The target is a PUA domain-containing protein from Thermoprotei.

Target sequence: MRTEYIRRASREEVFFLRSILNHQLGINIADKVIPEDILVKVSPRTGRIREIFLPNGLKLASIRASSYTFNLTIHMARIIKELVKPVKLRLVVANEIANDVIKFSTNVFSKHVIDVDDDLRAGDEVLIVDENDNLLCVGRMFLSPYEVMFFTRGIAARIRGCISHG

Starting minibinder: SALEEEDADNNRWLVRKNMMVFQRRGLPKDKARELAEHIVDGLVKNEISEADARRALKRYFGADSPVDFDELMVIYRNAREFVREQRRRQ

A model of the two together, with the target as the first chain:
């Protein structure tokens, strides 16, 4: 049986988590995303925070050990989307392929991208949305915004999770 | 044929992407669509030169526009290479 445990974050841990998120996103919204009563799952070996959860048990993110950056769940992506205006943090796909993006839940191809936040970089977490700014998926940029918008070939982003995965 | 249907589909996507680039540079949606369609259709029919494309860009944006026309010509050249690749496969 695993001995990992979930507990309420200390005040210092909340400050740390909020600071990391604001730095990662380049947007000062973490106080509205990470509540004072956030739960953390820690490594029993290192004591480092590995995952964060809302008090109701809903997972918001994991934390990459090597870089101390968040891997967002679709739930955290939804919260962030409501706090940030288009096109910030977004990769916009054409409406006609939105259902396929959710259905297959693998990649967003560059040719189907019609807009992107120019401030993103390859490897960044990205909110994948349709033309009406409805959240479809969350994932990671594979091509840079310049490559996505100026070239028609390749994978723009890899998908991690989608809103209606059945 | 299946290749002709695939090329037609890819050309529609090329229009959509070029349209969005033009909208991001300040063209209204209808003007951006007109310009993108003009360029892509001209490339497909081999009826639009680099000079023709630059004139169309200046007509739509205005010759005194602050947009970077040389950057926009990169969009045209990438679209041209994409269309040329389609022809080589046929």
């Amino acid at each position: 049986m695993r001995t990992e445990y979930i507990r309420r974050a200390s005040r210092e841990e909340v400050f740390f988590l909020r600071s990391i998120l604001n730095h990662q996103l380049g947007i000062n919204i973490a106080d509205k995303v990470i509540p004072e009563d956030i739960l953390v799952k820690v490594s029993p070996r290192t004591g480092r925070i590995r995952e964060i959860f809302l008090p109701n048990g809903l997972k918001l993110a994991s934390i990459r050990a090597s870089s101390y950056t968040f891997n967002l769940t679709i739930h955290m992506a939804r919260i962030i989307k409501e706090l940030v205006k288009p096109v910030k943090l977004r990769l916009v796909v054409a409406n006609e392929i939105a259902n396929d993006v959710i259905k297959f839940s693998t990649n967003v191809f560059s040719k189907h991208v019609i807009d992107v936040d120019d401030d993103l970089r390859a490897g960044d977490e990205v909110l994948i949305v349709d033309e009406n700014d409805n959240l479809l998926c969350v994932g990671r940029m594979f091509l840079s915004p310049y490559e996505v918008m100026f070239f028609t070939r390749g994978i723009a982003a890899r998908i991690r999770g989608c809103i209606s995965h059945g | 044929s299946a290749l002709e249907e695939e090329d037609a589909d890819n050309n529609r996507w090329l229009v959509r992407k070029n349209m969005m680039v033009f909208q991001r540079r300040g063209l209204p949606k209808d003007k951006a669509r007109e310009l993108a369609e003009h360029i892509v259709d001209g490339l497909v029919k081999n009826e639009i030169s680099e000079a023709d494309a630059r004139r169309a860009l200046k007509r739509y944006f205005g010759a005194d526009s602050p947009v970077d026309f040389d950057e926009l010509m990169v969009i045209y050249r990438n679209a041209r290479e994409f269309v040329r690749e389609q022809r080589r496969r046929q």

All structures and binding effects described here are predicted by computation; none is measured in a laboratory.

## Variant 1: R16F, E71D, I75H

In the starting binder, which is the first baseline, R16 on helix 1 forms salt bridges with target E96 and E131, while E71 and I75 on helix 4 rest against target F150. With all three swapped, predicted binding is weaker. The variant cannot be placed reliably on the target. Losing the charge at position 16 is a plausible cause, though the swaps cannot be judged separately.

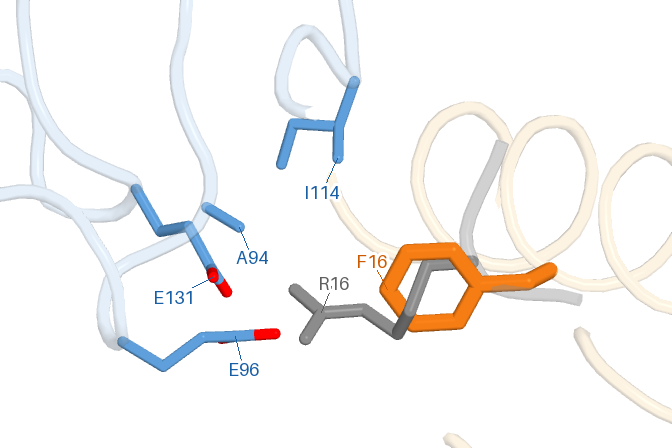
R16F near target A94, E96, I114 and E131, with the old side chain gray, the new one orange and target residues blue. These views use one predicted model apiece and draw its polar contacts as dashes; the description keeps to bonds found in a majority of the models.

## Variant 2: K17E

Binder K17, on helix 1, hydrogen-bonds to the backbone of target S110, V113 and V148 and lies against K111. Reversing its charge sends computed binding sharply down, leaving no dependable model of the complex. Lysine can donate hydrogen bonds to backbone carbonyl oxygens, whereas glutamate cannot and is probably repelled by them.

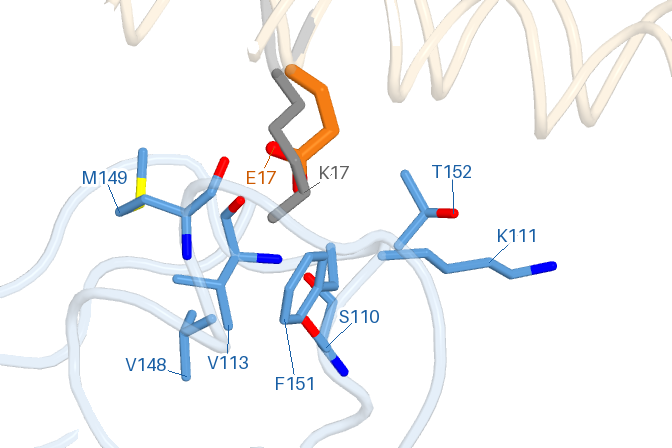
K17E, overlaid on the baseline's pose, among target S110, K111, V113 and V148.

## Variant 3: K17W, I75V, E85D

These swaps replace the binder's backbone-binding K17, its I75 beside target F150, and its E85, which pairs with target R153 from helix 4. The variant ranks lower, and its placement is uncertain. Tryptophan cannot reproduce lysine's charged tip, which may explain the loss, but the two shortened side chains could also fall short of their partners.

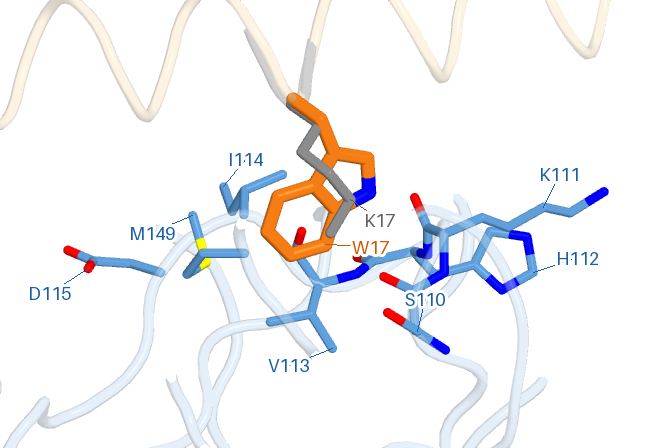
K17W, overlaid on the baseline's pose, near target S110, K111, V113 and M149.

## Variant 4: D9M

Binder D9, on helix 1, only grazes target K111. With methionine in its place, predicted binding is much stronger, and this variant becomes the baseline.

M9 itself makes no consistent target contact in this model. Elsewhere, binder W13 gains a hydrogen bond to target E96, and binder K17 and M20 settle against target M149, while M20 leaves target I114 and binder R24 stops packing against target D115. These shifts do not clearly explain the gain. Methionine favors helices more than aspartate does, so it may steady helix 1.

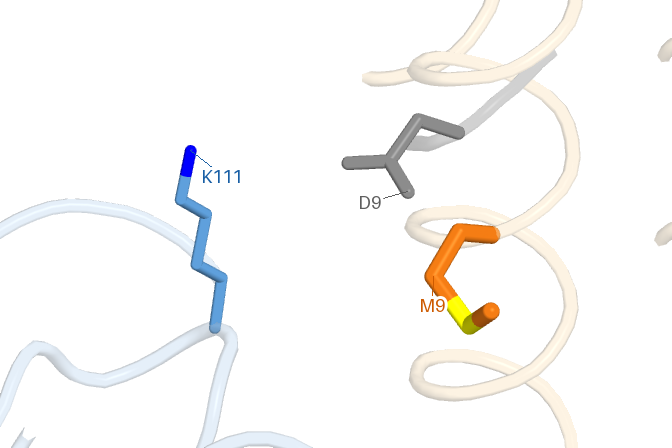
D9M beside target K111.

## Variant 5: I75R, F82V, E85R

Along binder helix 4, I75 touches target F150, F82 touches target T152, and E85 pairs with target R153. The calculation strongly disfavors this triple swap and finds no trustworthy arrangement of the complex. Arginine at 85 would face another positive charge and valine at 82 offers less packing surface, so several things may contribute.

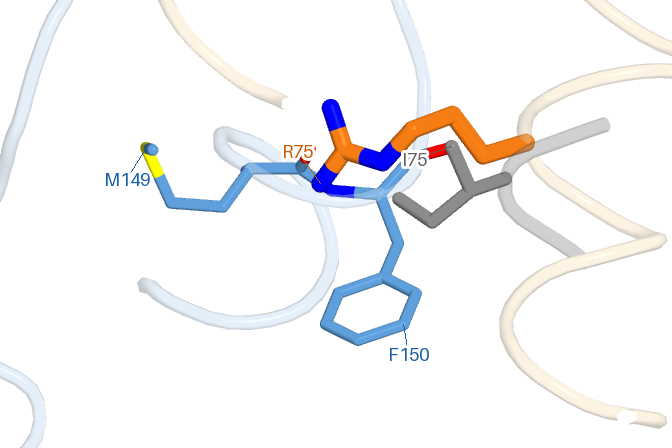
I75R, overlaid on the baseline's pose, by target M149 and F150.

## Variant 6: R25W, E71W, V74I

Binder R25, on helix 1, brushes target F150. From helix 4, E71 lies against target Y146 and F150, and V74 against target F150 and F151. Swapping them together makes computed binding fall steeply.

W25 now packs against target F150, but W71 keeps only Y146 and I74 hardly reaches F150. Binder F82 also loses target T152, among other shifts. The added bulk may disturb the fit around this aromatic patch.

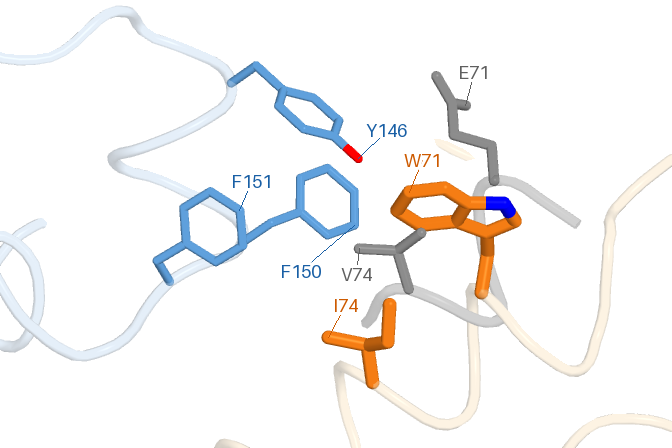
V74I and E71W with target Y146, F150 and F151.

## Variant 7: F82A

This swap trims binder F82, which rests on target T152, to a methyl group. It is predicted to impair binding severely, and no reliable complex emerges. The ring probably supplies packing at this end of helix 4 that alanine is too small to provide.

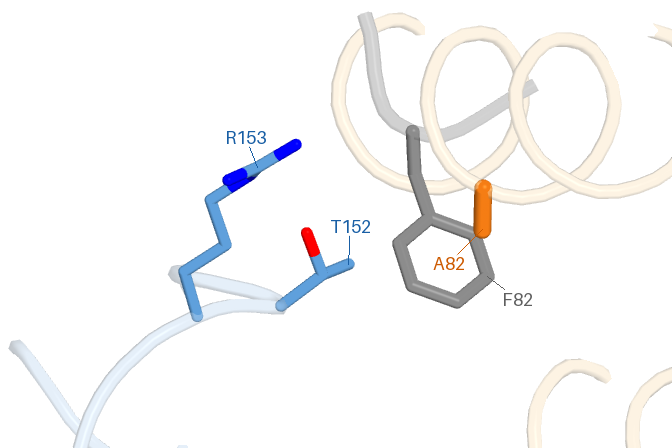
F82A near target T152 and R153.

## Variant 8: I75Y

Tyrosine replaces binder I75, a neighbor of target F150. The variant ranks far below the baseline, with a position too uncertain for contacts to be read. Aromatic rings can pack well together, but this site may lack room for a long, rigid side chain with a polar tip.

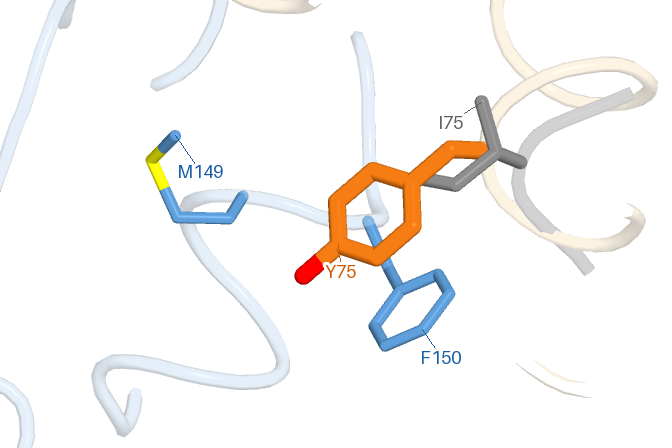
I75Y beside target M149 and F150.

## Variant 9: V21I

Binder V21, on helix 1, sits against target M149 and F150, and isoleucine enlarges it by one carbon. Predicted binding is much weaker. I21 keeps M149 but loses F150, and despite some new contacts elsewhere, binder M20 parts from target M149 and binder V74 from target F151. The space seems tight enough that even a small addition shifts the neighbors.

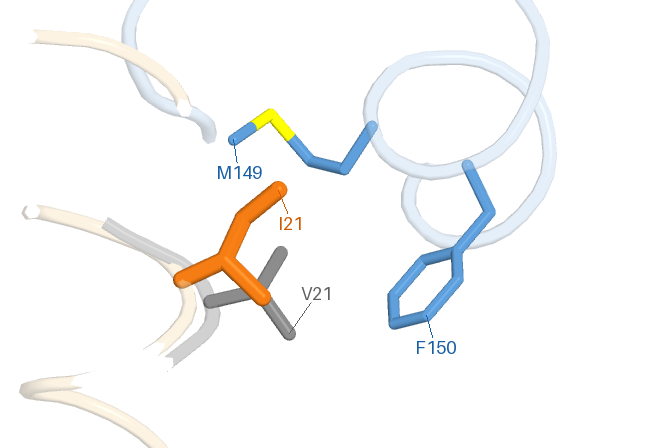
V21I with target M149 and F150.

## Variant 10: W13I, Q23E, S49T

Binder W13, on helix 1, covers target A94, E96, I97 and H112 and hydrogen-bonds to E96. Binder Q23, on the same helix, and S49, in a loop, have no lasting target contacts. Computed binding goes up substantially, and all three swaps join D9M in the baseline.

I13 touches only target A94 and H112, binder E23 and T49 make no steady contact, and binder F82 gains target K111. A compact hydrophobic residue at 13 may let the binder seat better, though the other two swaps could share the credit. Touching more residues does not necessarily mean fitting better.

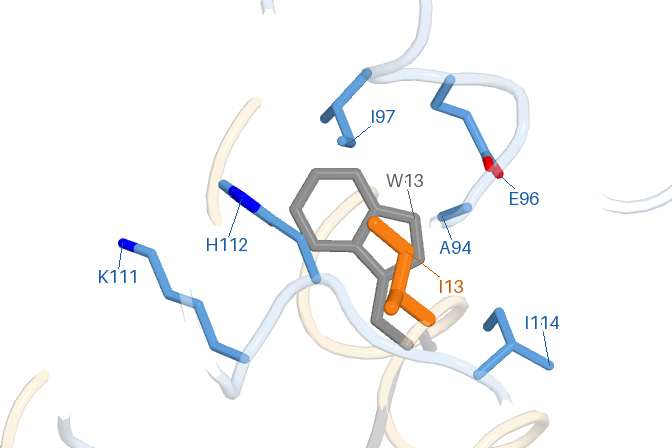
W13I among target A94, E96, I97 and H112.

## Variant 11: N10R, I13H, E85H

Binder N10, on helix 1, skims target K111 and H112; I13 packs against target A94 and H112; and E85 pairs with target R153. This combination is heavily disfavored by the calculation.

R10 hydrogen-bonds to target H112 and H13 to target E96, but H85 has no steady partner. Binder K17 also rearranges, losing the backbone of target V113. The new hydrogen bonds apparently fail to offset the lost salt bridge or the greater polarity at 13.

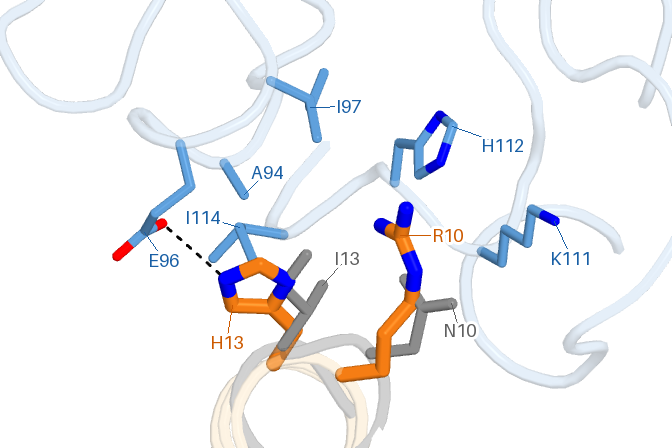
I13H and N10R near target A94, E96, H112 and I114.

## Variant 12: M20N

Binder M20, on helix 1, lies against target D115 and M149. Asparagine leaves predicted binding essentially unchanged, and the baseline keeps methionine. N20 retains D115, gives up M149 and hydrogen-bonds to the backbone of target I114, so a polar contact may roughly repay the lost packing.

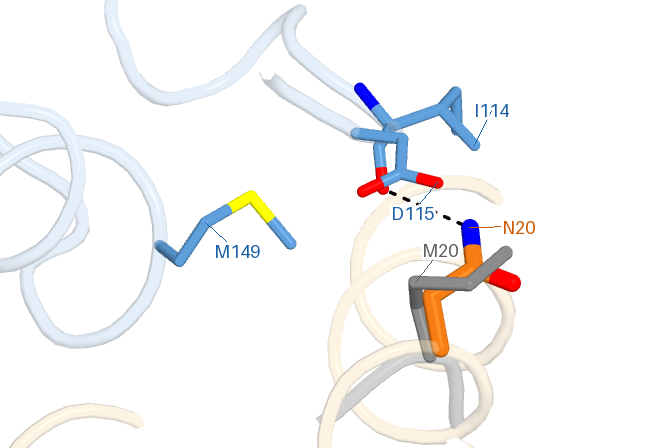
M20N with target I114, D115 and M149.

## Variant 13: I75R

Arginine again replaces binder I75 beside target F150, this time alone. Computed binding goes down. R75 still touches F150 and adds a hydrogen bond to the backbone of target M149, but binder K17 loses its bond to target V113. That disturbance, or the cost of placing a charge against a hydrophobic patch, may outweigh the addition.

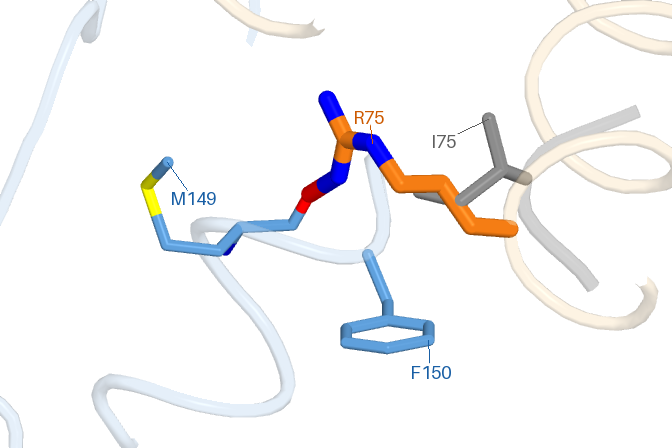
I75R next to target M149 and F150.

## Variant 14: R16Y, K17F, R24T

Three positive charges leave binder helix 1. R16 pairs with target E96 and E131, K17 bonds to the target backbone, and R24 pairs with target D115 and D118 while bonding to the V116 backbone. The variant ranks far lower and has no credible docked arrangement. Dismantling so much of the polar network is the likely reason, although each swap's share is unknown.

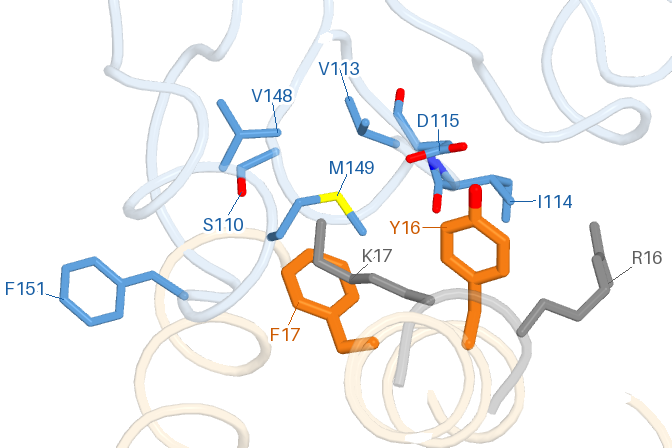
K17F and R16Y, overlaid on the baseline's pose, near target S110, V113, I114 and V148.

## Variant 15: I13E

Glutamate replaces binder I13, which contacts target A94 and H112. Predicted binding weakens greatly. E13 still touches A94 and hydrogen-bonds to H112, but its negative charge sits close to target E96. Repulsion, along with the loss of hydrophobic surface, probably costs more than the hydrogen bond returns.

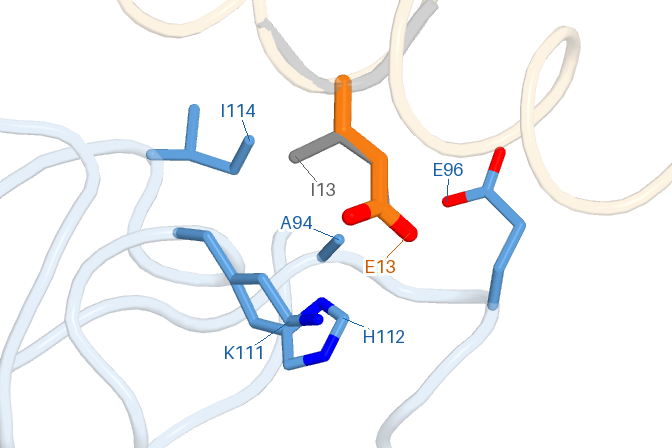
I13E near target A94, E96 and H112.

## Variant 16: K17F, V21M, E71A

Binder K17 bonds to the target backbone, V21 meets target M149 and F150, and E71 lies along target Y146 and F150. Together the swaps are predicted to impair binding markedly, and the binder's placement is unresolved. Phenylalanine cannot make lysine's hydrogen bonds, though crowding at 21 and lost packing at 71 may also matter.

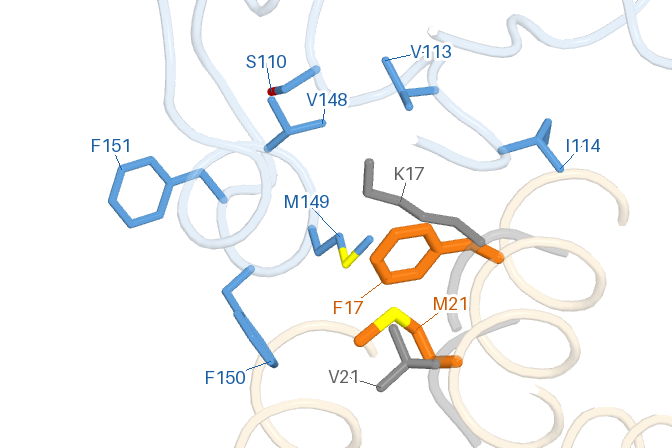
K17F and V21M among target S110, V113, V148, M149 and F150.

## What this target wants

The best design overall is variant 10, which carries D9M, W13I, Q23E and S49T. It ranks far above the start, and its interface is predicted with confidence.

Final sequence: SALEEEDAMNNRILVRKNMMVFERRGLPKDKARELAEHIVDGLVKNEITEADARRALKRYFGADSPVDFDELMVIYRNAREFVREQRRRQ

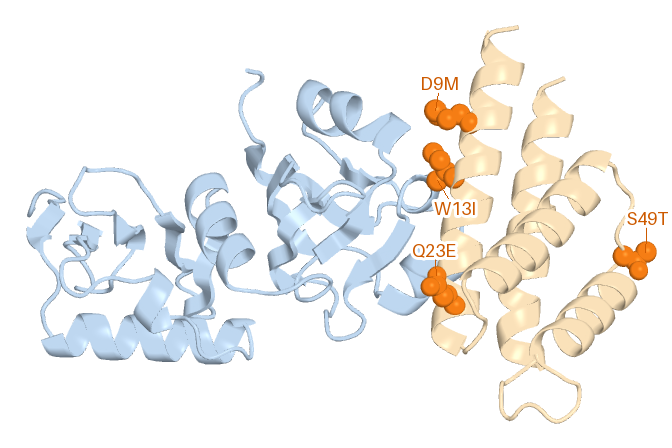
The whole final complex, with the target pale blue, the binder pale orange and side chains that differ from the start as orange spheres.

On binder helix 1, the predictions favor positive side chains: K17 for the backbone of target S110, V113 and V148, R16 for target E96 and E131, and R24 for target D115 and D118. Only K17 is tested alone, and every variant replacing it ranks lower. Compact hydrophobic residues are favored nearby, with I13 against target A94 and H112 and V21 against target M149 and F150. Methionine is preferred to aspartate at binder position 9, where it touches target E96 in the final model, while position 20 accepts methionine or asparagine.

On binder helix 4, the favored design surrounds target F150 with E71, V74 and I75, and N78 hydrogen-bonds to that residue's backbone. Farther along, it keeps the large ring of F82 against target K111 and T152, and the negative charge of E85 opposite target R153.

The calculations argue against removing the binder's charged anchors, adding bulk around target F150, shrinking binder F82, or placing a negative charge at binder position 13 beside target E96. An extra hydrogen bond is not enough to raise predicted binding in any variant that makes one of these changes.